Q: The target is a type II toxin-antitoxin system VapC family toxin from a Thermoproteota archaeon: MAGAEVLDTNLLIEGRRGLTTIFNVIEYPPALKGSRILFPRKEDLMRALSISVRLRAVGKPVPAVDMVIAAMRLNRDIGLVTKNRHFLAIKEVEPDLRLELVEEG

The starting nanobody, numbered sequentially, is: QVQLQESGGGLVQAGGSLRLSCAASAAIFNIYTLGWYRQAPGKERAAAAAAGTNGRTNAADSVKGRFTISRDNAKNTVYLQMNSLKPEDTAVYYCAALPTYYPEYDYWGQGTQVTVSS

Folding the sequences together gives this model.
Amino acid sequence: MAGAEVLDTNLLIEGRRGLTTIFNVIEYPPALKGSRILFPRKEDLMRALSISVRLRAVGKPVPAVDMVIAAMRLNRDIGLVTKNRHFLAIKEVEPDLRLELVEEG
Amino acid sequence: QVQLQESGGGLVQAGGSLRLSCAASAAIFNIYTLGWYRQAPGKERAAAAAAGTNGRTNAADSVKGRFTISRDNAKNTVYLQMNSLKPEDTAVYYCAALPTYYPEYDYWGQGTQVTVSS
Repeated sequence: MAGAEVLDTNLLIEGRRGLTTIFNVIEYPPALKGSRILFPRKEDLMRALSISVRLRAVGKPVPAVDMVIAAMRLNRDIGLVTKNRHFLAIKEVEPDLRLELVEEG
Repeated sequence: QVQLQESGGGLVQAGGSLRLSCAASAAIFNIYTLGWYRQAPGKERAAAAAAGTNGRTNAADSVKGRFTISRDNAKNTVYLQMNSLKPEDTAVYYCAALPTYYPEYDYWGQGTQVTVSS
């Protein structure tokens, strides 16, 4: 069964639409039209905090929004398609993150 | 109570192999992310490899293709198979048990020294 994938902001800017998060739409409001939007739950924020503690322990802090987006996908077992290499660091401490890193053009 | 016991470290020549073991208590083995982290002298701790609760694994770019993490569920043990070892792999290797949410319950083992001679 193909898993659902959440689109990062760069893909929304390129005109792709589908499942994304409220944070990606805040970054790029035109995506409000045509997108299905995930909102964070308390458990997503708590997992993001755990990710942050672990990344700081290995000297690789990343922006908080990236950690929340990753946690939202992890808690729902939803894949992430992105150009953002910060998610490689997150995957080091969250190996269950299904990540498709696309190359910049 | 989380109990982690590392073993298998030692001195090895470059190009050689070692297998590290980390035995965990039965109560937490399947509900924690289990992983290996390493710290070389004068450097920050870095991730080496980890196995998630959904069975997916990751290895850091610097060791990808050379290090493999695996589990033995019958023994509640995670292994790090280290092949093609290089002097830059010299470090103290820590087993870690990382629950999904509560980071204050992250547990780190005492560490085992791996030394790779040229």

A: Every structure and effect on binding here is a computational prediction, not a measurement.

Q: Is the p.Asn54Gly variant, in CDR2, a poorer binder than the starting parent?

A: Yes, it is predicted to be far poorer, with no reliable pose. The binder's Asn54 packs against target Asp96 and makes a backbone hydrogen bond to it. Glycine could keep that bond, so the contacts only partly explain the loss.

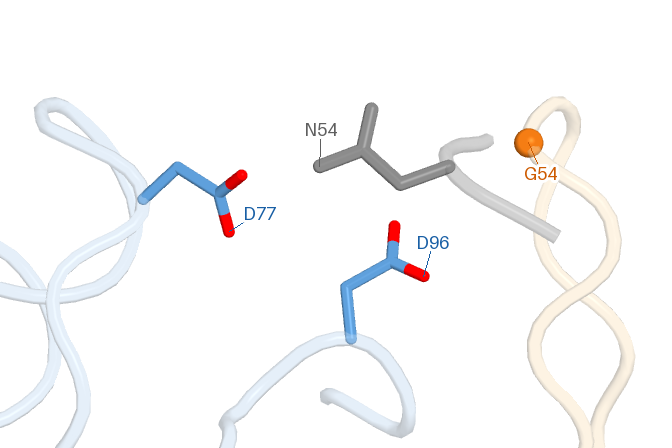
p.Asn54Gly overlaid near target Asp77 and Asp96, with old side chains gray, new ones orange and target residues blue. Here and below, any dashes link polar atoms that lie close in one sampled model; the discussion ignores those that don't recur across predictions.

Q: With p.Asn54Tyr, p.Asn58Gln and p.Pro103Tyr, is binding tightened or loosened?

A: Greatly loosened, the model suggests, leaving no dependable pose. The parent's Asn54 meets target Asp96, Asn58 meets Lys91 and Pro95, and CDR3's Pro103 meets Ser50 and Val53. Larger side chains may crowd these sites, but none can be singled out.

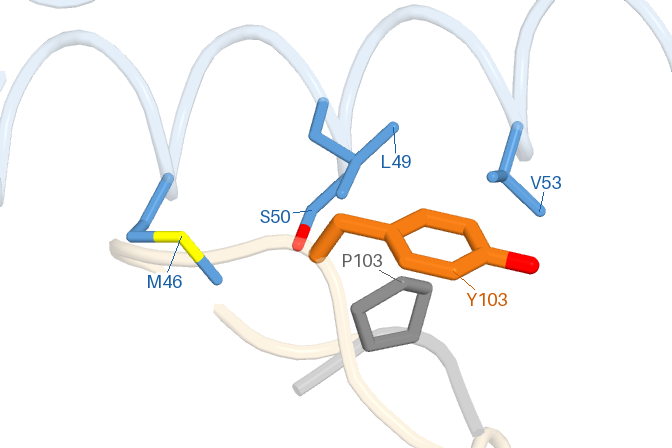
p.Pro103Tyr overlaid near target Met46, Ser50 and Val53.

Q: In the model, does p.Ala50Gly tighten or loosen the complex?

A: It loosens it sharply, and placement becomes uncertain. CDR2's Ala50 rests on target Pro95, and removing its methyl group probably costs a useful nonpolar contact.

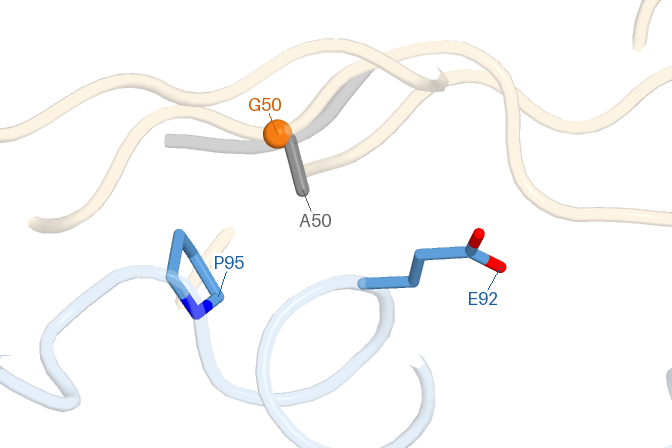
p.Ala50Gly overlaid near target Glu92 and Pro95.

Q: Is binding preserved, improved or reduced following p.Thr57Arg, p.Tyr101His and p.Pro103Tyr?

A: Much reduced in the prediction, without a credible pose. The binder's Thr57 only grazes the target, but Tyr101 lies against target Glu43, Met46 and Arg47 and hydrogen-bonds to Ser50 and Asn75. Disturbing it and nearby Pro103 may unseat CDR3.

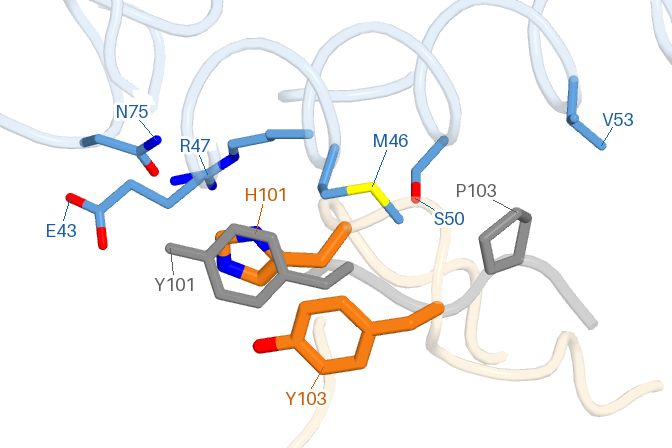
p.Tyr101His and p.Pro103Tyr overlaid near target Glu43, Met46, Val53 and Asn75.

Q: Is the variant with p.Thr33Asn, p.Ala50Glu and p.Thr100Ser a poorer binder?

A: Yes, far poorer by prediction, with no settled pose. The binder's Thr33, in CDR1, and Ala50 both touch target Pro95, while Thr100 touches Arg47. A charge against proline's nonpolar ring is one possible cause among three.

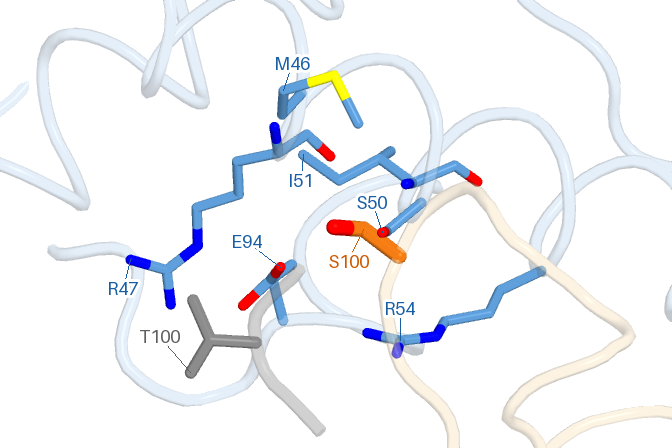
p.Thr100Ser overlaid near target Arg47, Ser50 and Arg54.

Q: With p.Arg56Ile, p.Thr100His and p.Pro103Leu, is binding tightened or loosened?

A: Markedly loosened in the model, which cannot place it reliably. The binder's Arg56 forms a salt bridge with target Asp77 and hydrogen bonds with Asp96. Isoleucine cannot pair with an acid, though the two altered CDR3 contacts may also matter.

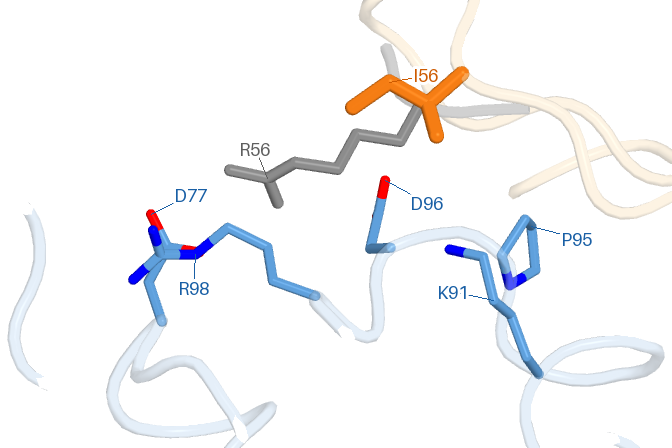
p.Arg56Ile overlaid near target Asp77, Asp96 and Arg98.

Q: Do p.Ala51Phe, p.Thr100Ser and p.Asp106Glu tighten or loosen the modelled complex?

A: They loosen it greatly, and no clear pose emerges. The parent's Ala51 hardly reaches target Pro95, Thr100 meets Arg47, and Asp106 forms a salt bridge with Arg54. Two replacements are conservative, so phenylalanine's bulk is a suspect, though unproven.

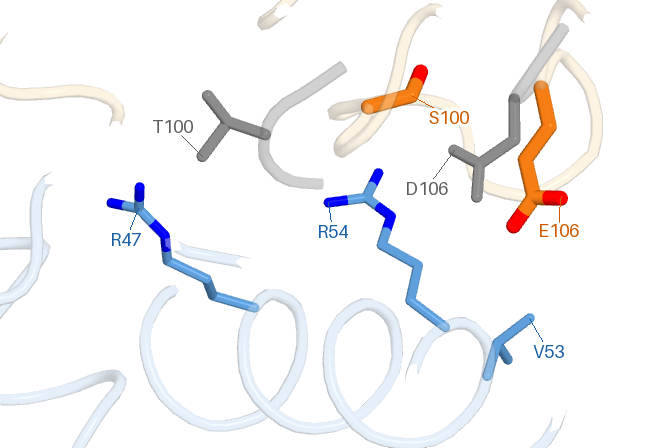
p.Thr100Ser and p.Asp106Glu overlaid near target Arg47 and Arg54.

Q: Is binding preserved, improved or reduced following p.Gly55Glu, p.Arg56Lys and p.Asp106Glu?

A: Predicted binding is heavily reduced, with no trustworthy pose. Replacing the binder's Gly55 puts an acid near target Asp96, and lysine offers fewer hydrogen bonds than Arg56. Either could hurt, as could lengthening Asp106.

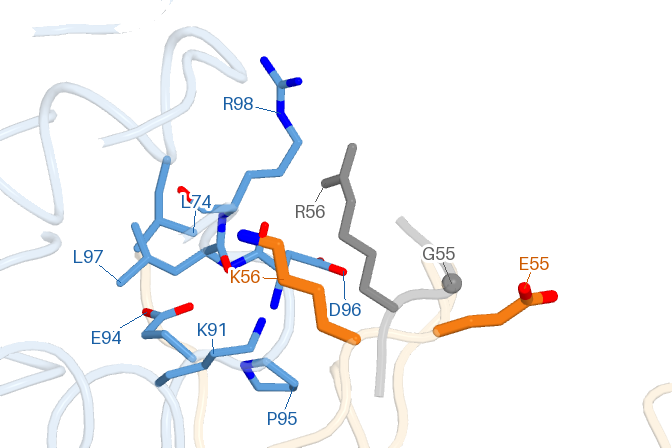
p.Arg56Lys and p.Gly55Glu overlaid near target Asp96 and Arg98.

Q: Is the p.Ala50Leu variant a poorer binder?

A: No, it is predicted to be better, and becomes the parent. Alanine reaches only target Pro95, whereas leucine also reaches Val93, apparently covering this hydrophobic patch more fully.

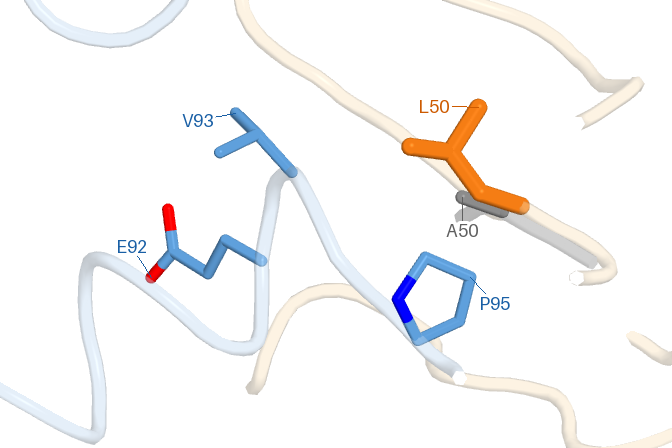
p.Ala50Leu near target Val93 and Pro95.

Q: With p.Leu98Glu, is binding tightened or loosened?

A: Strongly loosened in the model, with placement uncertain. CDR3's Leu98 lies against target Arg54. Glutamate might seem a natural partner, but this site probably needs nonpolar packing more than an opposite charge.

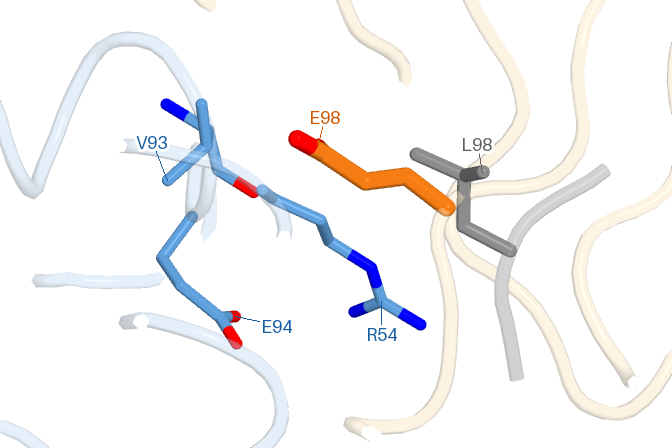
p.Leu98Glu overlaid near target Arg54 and Glu94.

Q: Do p.Gly52Leu, p.Leu98Phe and p.Tyr101Arg tighten or loosen the modelled complex?

A: They loosen it severely, leaving no convincing pose. The binder's Gly52 skims target Pro95 and Asp96, Leu98 meets Arg54, and Tyr101 covers Glu43, Met46 and Arg47. Added bulk or the lost tyrosine ring could be responsible.

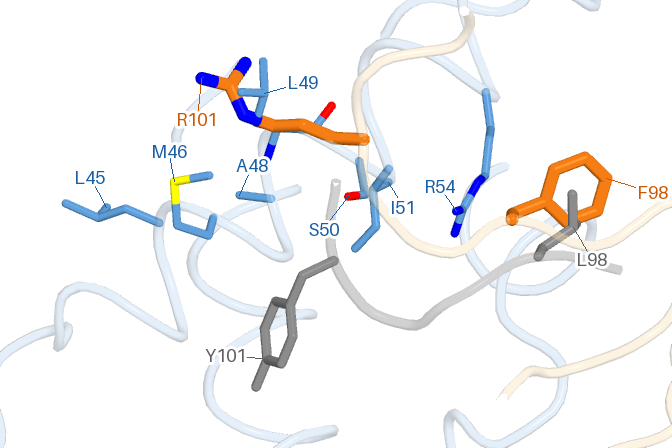
p.Tyr101Arg and p.Leu98Phe overlaid near target Met46, Ser50 and Arg54.

Q: Is binding preserved, improved or reduced following p.Thr53Pro, p.Asn54Arg and p.Thr57Leu?

A: Improved, by prediction, and all three enter the parent. The binder's new Arg54 keeps the backbone bond to target Asp96 and adds a salt bridge with Asp77. Pro53 gives up threonine's hydrogen bonds to Asp96, position 57 stays marginal, and Tyr101 regains a backbone bond to target Ser50. Charge pairing or a stiffer loop may help, but the credit cannot be divided.

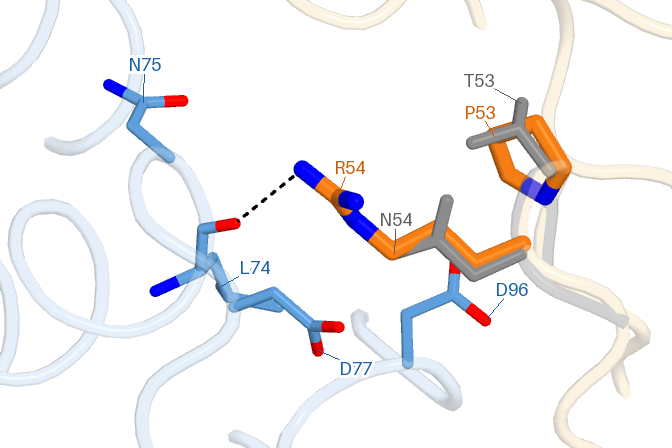
p.Asn54Arg and p.Thr53Pro near target Asp77 and Asp96.

Q: Is the p.Tyr101His variant a poorer binder?

A: Yes, it is predicted to be poorer. Histidine only brushes target Glu43, Met46, Arg47 and Asn75, and tyrosine's hydrogen bonds to Ser50 and Asn75 disappear. The smaller ring seems unable to span the site, and a new contact between binder Pro103 and target Leu49 does not compensate.

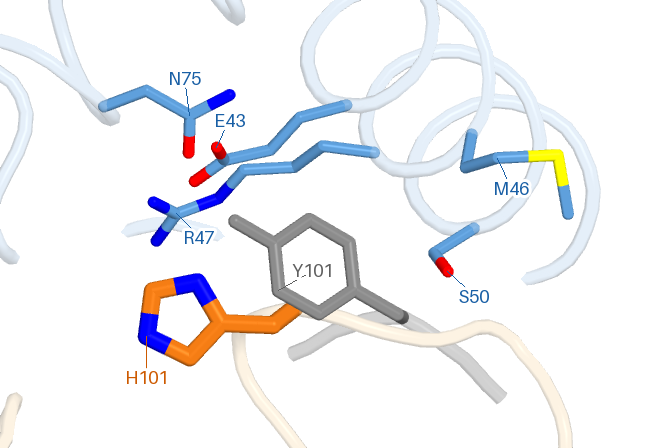
p.Tyr101His near target Glu43, Met46, Arg47 and Asn75.

Q: With p.Leu50Ala, is binding tightened or loosened?

A: Greatly loosened in the model, with no reliable pose. Restoring the starting alanine removes leucine's reach across target Val93 and Pro95, on which this parent appears to depend.

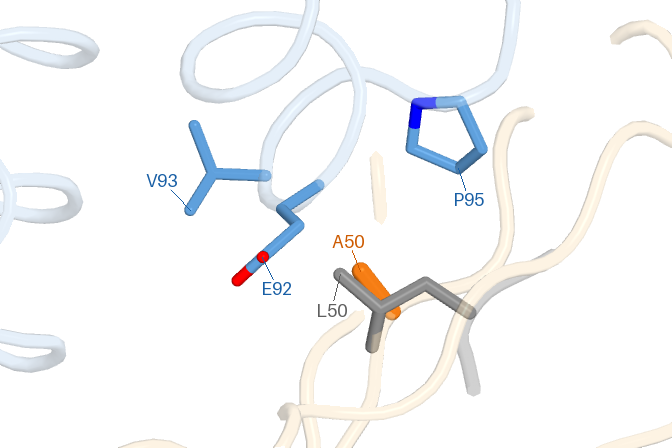
p.Leu50Ala near target Val93 and Pro95.

Q: Do p.Arg54Gly, p.Leu57Thr and p.Pro99Ser tighten or loosen the modelled complex?

A: They tighten it, and all are carried forward. The binder's Ser99 makes backbone hydrogen bonds to target Ser50 and Arg54, where proline bonded only to Arg54. Gly54 loses the salt bridge with target Asp77 but keeps the backbone bond to Asp96, and Thr57 remains peripheral.

Elsewhere, the binder's Gly55 gains a backbone bond to target Asp96 and Tyr102 meets Met46, while Arg56 loses one bond to Asp96 and Asp106 loses its salt bridge. No single replacement can be credited. Glycine at 54 fared badly in the starting design, so its effect probably depends on the surrounding sequence.

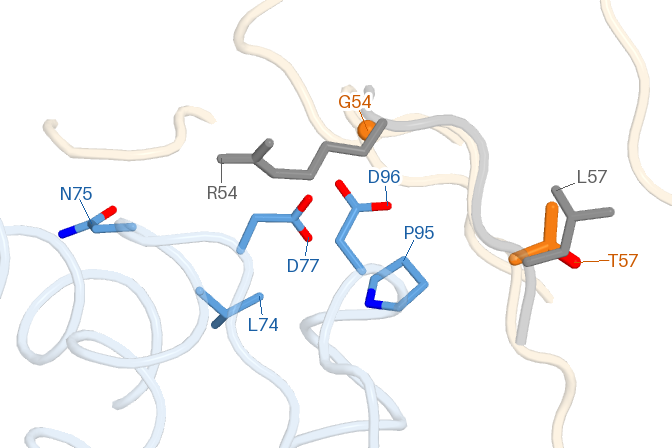
p.Arg54Gly and p.Leu57Thr near target Asp77, Pro95 and Asp96.

Q: Is binding preserved, improved or reduced following p.Ser99Glu?

A: Sharply reduced in the prediction, with no dependable pose. The binder's Ser99 sits close against target Ser50 and Arg54. Proline and serine are both compact, so a long, charged side chain may not fit.

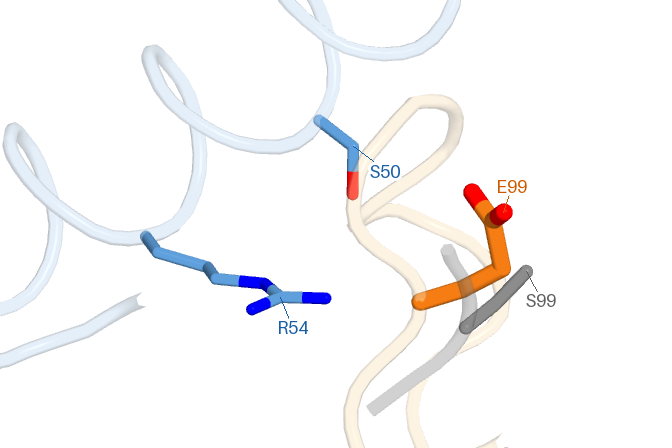
p.Ser99Glu overlaid near target Ser50 and Arg54.

Q: Which design is best overall?

A: The one carrying p.Ala50Leu, p.Thr53Pro, p.Asn54Gly and p.Pro99Ser relative to the start: QVQLQESGGGLVQAGGSLRLSCAASAAIFNIYTLGWYRQAPGKERAAAALAGPGGRTNAADSVKGRFTISRDNAKNTVYLQMNSLKPEDTAVYYCAALSTYYPEYDYWGQGTQVTVSS

It is predicted to bind far better than the starting nanobody, with moderate confidence in the interface.

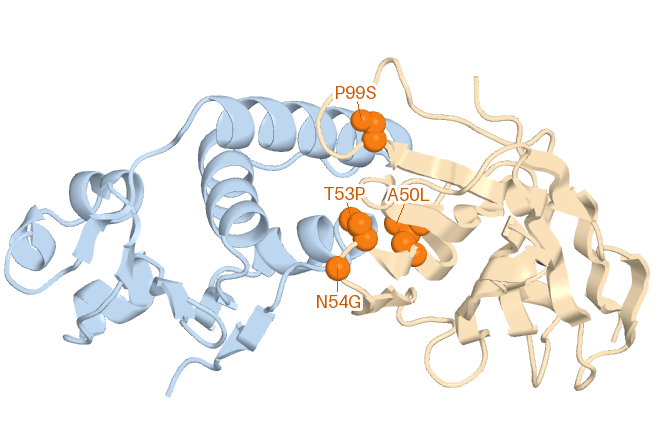
The whole complex, with the target pale blue, the binder pale orange and side chains differing from the start as orange spheres.

Q: What does this target want from a binder?

A: In CDR2, the predictions favor hydrophobic Leu50 against target Val93 and Pro95, and backbone hydrogen bonds from positions 54 to 56 to target Asp96. The binder's Arg56 pairs with target Asp77, though its importance is never tested alone.

In CDR3, they favor nonpolar Leu98 against target Arg54, a compact residue such as serine at 99, and tyrosine at 101 spanning target Glu43, Met46, Arg47 and Asn75. The binder's Thr100 and Pro103 add packing along that helical face, and framework Tyr37 meets target Val58.

They disfavor shrinking binder positions 50 or 101, and placing glutamate at 98 or 99 despite the target's nearby arginine.